# An antibody interface with Candida albicans CSA2

A loop tryptophan marks this site on CSA2, a secreted hemophore of Candida albicans, and both chains of the starting antibody Fv rested against it. All structures and outcomes here were computed from the modelled interface, not measured.

Target sequence: APAVTAAPAPAADNPYTIYPPVPKTASINGFADRIYDQIPKCAQECVKQSTSSTPCPYWDTGCLCVIPNFTGAVGNCVASKCRGADVTNFRKLAVGACAAAGVWDPYWIIPASVSSALDAAATATGN

Starting design: VH: EVQLVQSGAEVKKPGESLKISCKGSGYTFTNPTIGWVRQMPGKGLEWMGLILLDISLTEYSPSFQGQVTISADKSITTAYLQWSSLKASDTAMYYCARFRVTRRDTKISWGQGTLVTVSS VL: DIVMTQTPLSSPVTLGQPASISCRSSQSLLNEYGRNLLSWLQQRPGQPPRLLIYEASNRASGVPDRFSGSGAGTDFTLKISRVEAEDVGVYYCMQLLELRVTFGGGTKVEIK

Numbering is sequential along each chain. Binder residues are labelled heavy or light, and unlabelled residues, such as that tryptophan, W104, belong to the target.

## CDR-H2 and the loop around T61

In the first candidate, heavy L52F, E59Y and R100K with light E32Q greatly boosted predicted binding, and all were kept. Heavy Y59 lay against K92 and V95 and hydrogen-bonded to the K92 backbone, plausibly covering that helix better than glutamate had. Heavy F52 still met V95 and Y107, heavy K100 settled against D105, and light Q32 traded an R34 salt bridge for a hydrogen bond to T61. The pose also shifted, and no single swap could be credited.

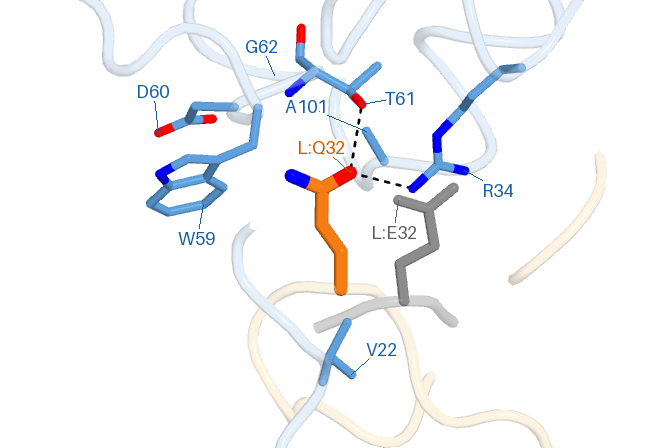
Light E32Q, with the old side chain gray and the new one orange, is shown near target R34, T61 and G62 in blue. Dashes in these pictures mark polar contacts in a single prediction; the text follows the consensus of the predictions, so the two can differ.

Against the best design so far, the candidate with heavy Y59Q and light Q32M, L97I and E98F lost heavily on predicted affinity. It could not be placed reliably, though losing the tyrosine ring and the amide that bonded T61 may have mattered.

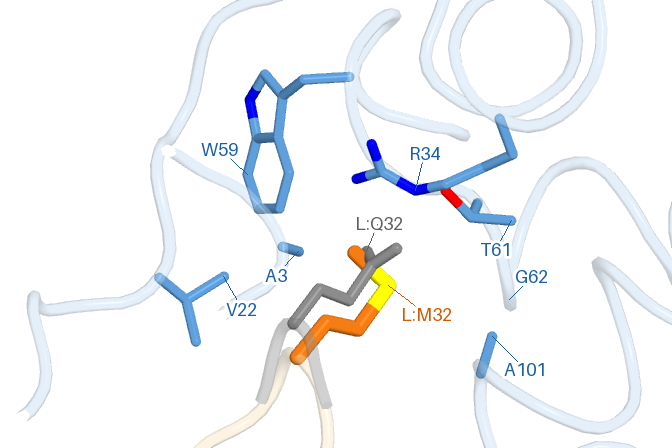
Light Q32M is shown with target R34, W59 and T61.

Per the model, heavy T102N and R103Q with light L97E probably lowered affinity sharply. Heavy R103 had rested on V103, but the new geometry was too uncertain to explain the drop.

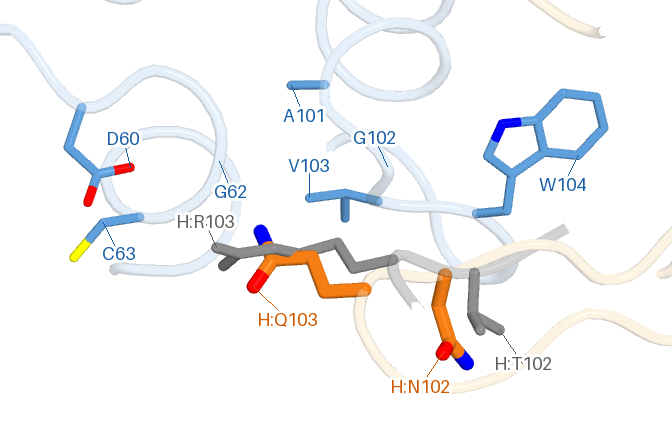
Heavy R103Q and T102N are shown with target D60, G102 and V103.

## CDR-H1 and the surroundings of W104

The candidate with heavy T33P, F52Y and Y59E plus light L97F was predicted to perform about on par with the best design so far, and was not kept. Heavy E59 gave up the tyrosine's hold on K92 and V95, while heavy Y52 gained a hydrogen bond to the W104 backbone and heavy T30 gained one to D105. These changes may have cancelled out.

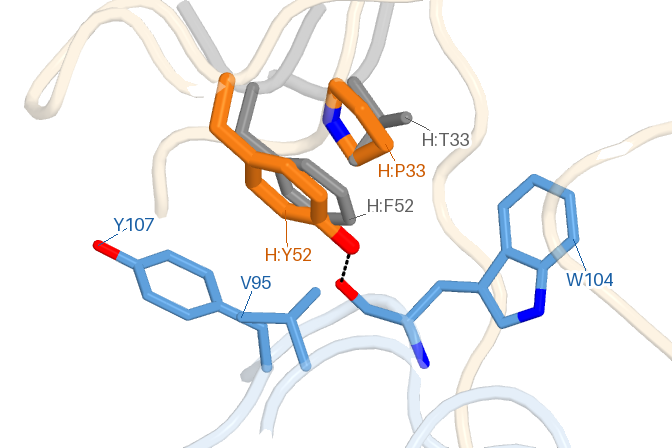
Heavy F52Y and T33P are shown with target V95, W104 and Y107.

With heavy P32S and T33P plus light L30Q, predicted recognition improved, and these swaps were carried forward. Heavy S32 hydrogen-bonded to D105, which proline could not do, and heavy K100 gained a salt bridge to the same carboxylate. Heavy P33 only grazed W104 and light Q30 only grazed Y19, so better pairing of D105 seemed the likeliest reason.

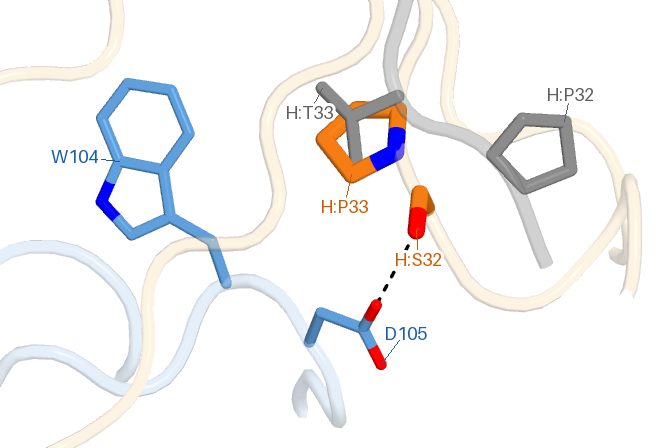
Heavy T33P and P32S are shown with target W104 and D105.

In this binder, heavy S32R and Y59E with light Y33F and L99F greatly reduced predicted binding. No dependable pose emerged, but the swaps removed side chains that had hydrogen-bonded to D105, D60 and the backbones of K92 and G62, a plausible cost.

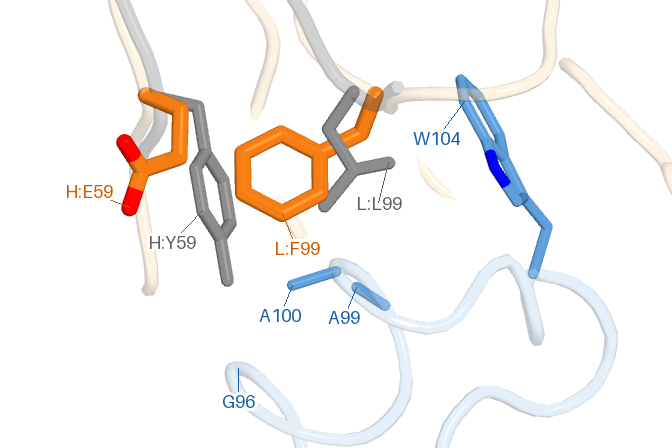
Light L99F and heavy Y59E are shown near target G96, A99 and W104, with the old binder laid onto the new pose.

Against the best design so far, heavy D54M, T58D and V101K with light L97W lost badly on computed affinity. Heavy D58 added a salt bridge to K92, and heavy K101 preserved the backbone bonds to W104 and D105. However, heavy positions 54 and 55 loosened from Y107, and heavy L57 and Y59 left V95, suggesting that lost packing outweighed the new charge pair.

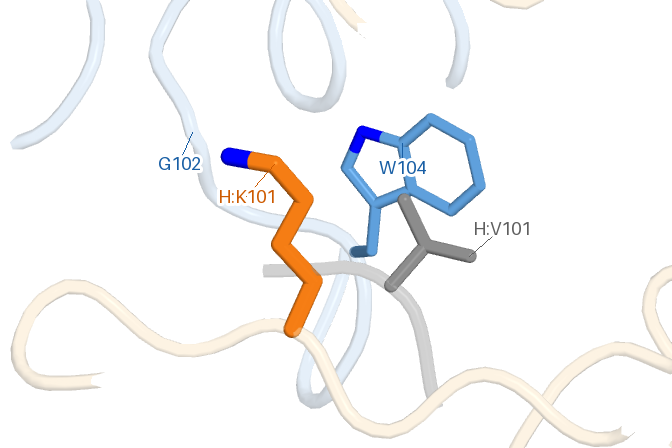
Heavy V101K is shown with target G102 and W104.

According to the model, heavy N31Y with light L99W and V101W probably weakened affinity substantially. Light L99 had fitted against V95, A99 and W104. Tryptophans may have crowded that space, although no trustworthy structure confirmed this.

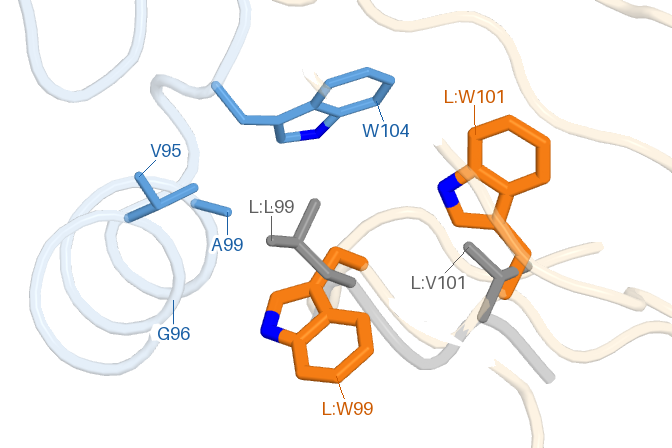
Light L99W and V101W are shown with target V95, A99 and W104.

## The patches around A100 and Y107

The candidate carrying heavy T30M, D54W and I55M with light N31W was predicted to perform far worse than the best design so far. Heavy D54 and I55 had leaned on Y107, and light N31 had skimmed A100 through G102. The replacements could not be located with confidence, leaving the cause unresolved.

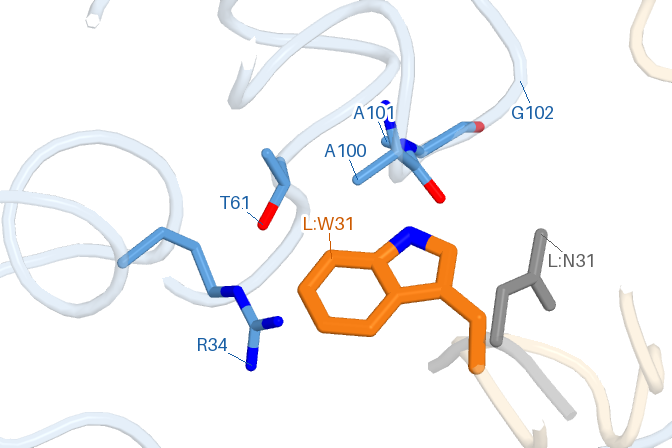
Light N31W is shown with target A100, A101 and G102.

With heavy L53P and light N36S and L97R, modelled recognition improved slightly, and the swaps were retained. Light R97 donated a hydrogen bond to the A100 backbone, which leucine had only brushed. This may explain the gain, though the other swaps, lacking steady target contacts, could have altered loop shape.

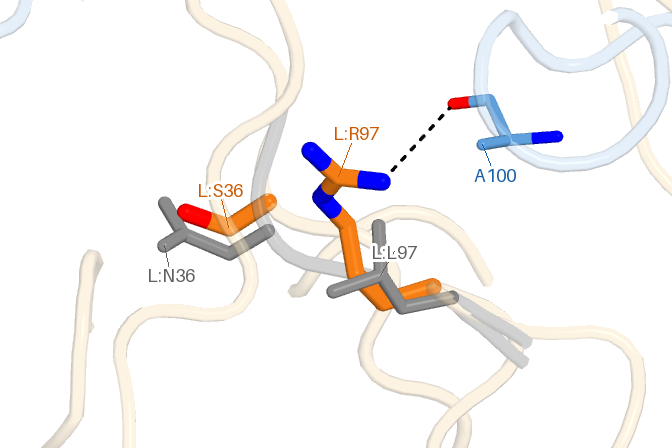
Light L97R and N36S are shown with target A100.

In the resulting binder, heavy S32A, F52L and Y59E with light R97M reduced predicted binding. Heavy A32 and light M97 could not supply the side-chain hydrogen bonds to D105 and A100. Heavy E59 formed a salt bridge with K92, apparently too little to offset those losses and the missing tyrosine packing.

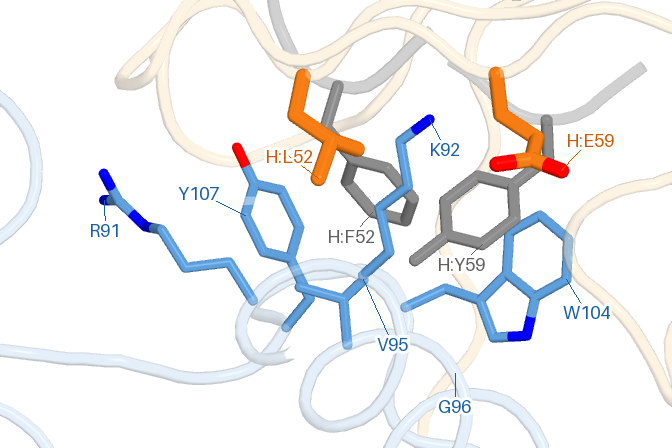
Heavy F52L and Y59E are shown with target K92, V95 and Y107.

## CDR-H3, CDR-L1 and the region around D60

Compared with the best design so far, heavy P33A, I55M, L57W and R103I fell far behind on predicted affinity. Heavy I103 kept the backbone bond to G102 but lost arginine's salt bridge to D60 and its packing against G62, C63 and V103. Heavy W57 spread across R91, K92 and V95, perhaps at the expense of heavy Y59, whose packing there disappeared.

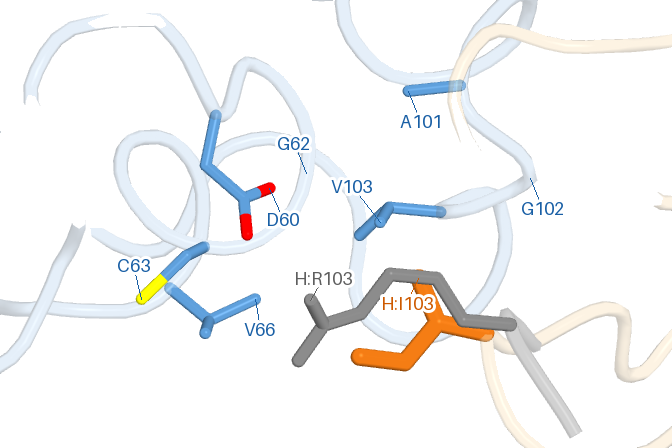
Heavy R103I is shown with target D60, G62, C63 and V103.

Per the model, heavy I55Q and R103H with light N31M probably cut affinity steeply. Heavy H103 sat against Y16 and I18 instead of D60, and light Y33 also lost its D60 bond. Losing these partners for the carboxylate may have outweighed the new hydrogen bonds from heavy Q55 to R91 and the W108 backbone.

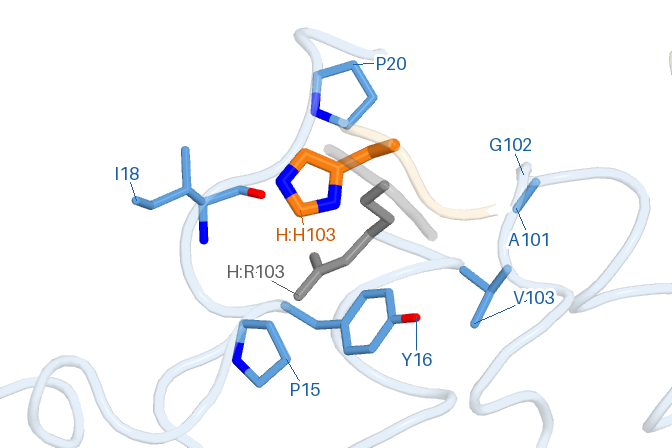
Heavy R103H is shown with target Y16, I18 and G102.

The candidate with heavy N31M and light Y33K and L96R was expected to perform worse than the best design so far. Light K33 formed a salt bridge with D60 but lacked the tyrosine's packing against D60 and A101 and its bond to the G62 backbone. The pose shifted and heavy T58 and Y59 released K92, so the cost may have been spread across the interface.

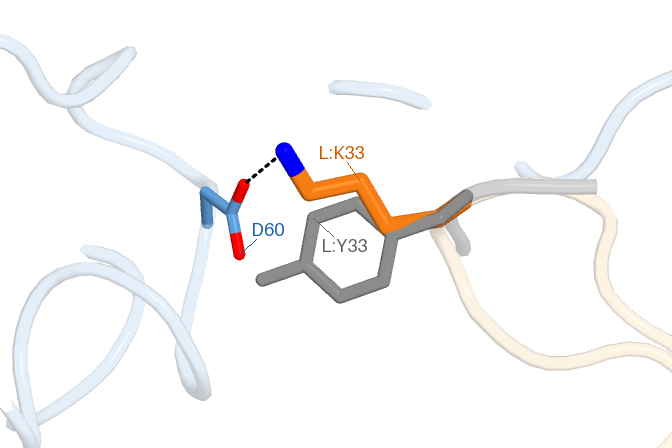
Light Y33K is shown near target D60, with the old binder laid onto the new pose.

With heavy V101W and light G34Y and L99I, predicted recognition was far poorer than in the best design so far. Light Y34 gained packing along P20 through P23, but light I99 no longer reached A99. Heavy W101 lacked valine's backbone bond to D105, and heavy K100 lost its salt bridge there, suggesting that the bulkier ring disturbed CDR-H3.

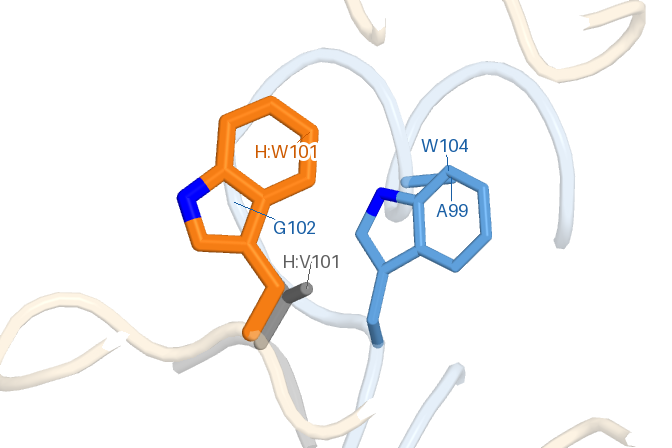
Heavy V101W is shown with target A99, G102 and W104.

## The whole interface

The best design overall came from the tenth candidate and carried heavy P32S, T33P, L52F, L53P, E59Y and R100K with light L30Q, E32Q, N36S and L97R. Its predicted binding was far better than that of the starting design, and its interface was modelled with moderate confidence.

Final design: VH: EVQLVQSGAEVKKPGESLKISCKGSGYTFTNSPIGWVRQMPGKGLEWMGLIFPDISLTYYSPSFQGQVTISADKSITTAYLQWSSLKASDTAMYYCARFKVTRRDTKISWGQGTLVTVSS VL: DIVMTQTPLSSPVTLGQPASISCRSSQSLQNQYGRSLLSWLQQRPGQPPRLLIYEASNRASGVPDRFSGSGAGTDFTLKISRVEAEDVGVYYCMQLRELRVTFGGGTKVEIK

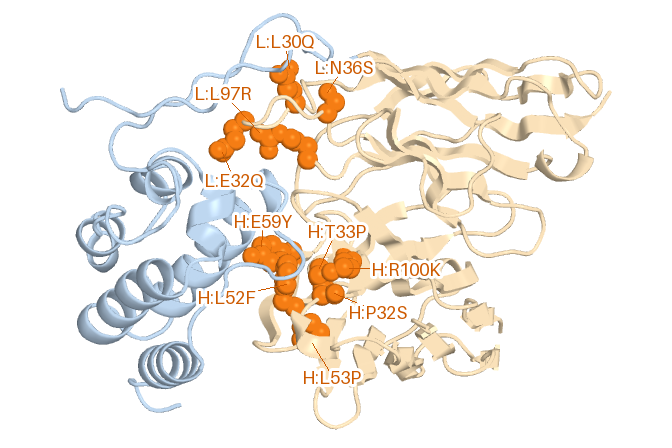
The final complex is shown with the target pale blue, the binder pale orange and the side chains that differ from the start as orange spheres.

No swap was tested alone, so preferences at individual positions remain inferences. The predictions favored a hydrophobic enclosure for W104, built from heavy F99 and V101 and light L96 and L99, and nonpolar or aromatic side chains at heavy 52, 55, 57 and 59 over R91, K92, V95 and Y107. They also favored hydroxyls and positive charges at the target's carboxylates: heavy S32, R98 and K100 for D105, and heavy R103 and light Y33 for D60. Hydrogen-bonding side chains at light 32 and 97 suited T61 and the A100 backbone.

The predictions disfavored candidates that replaced heavy R103, light Y33 or light L99, enlarged heavy V101, or gave up established packing for a new salt bridge.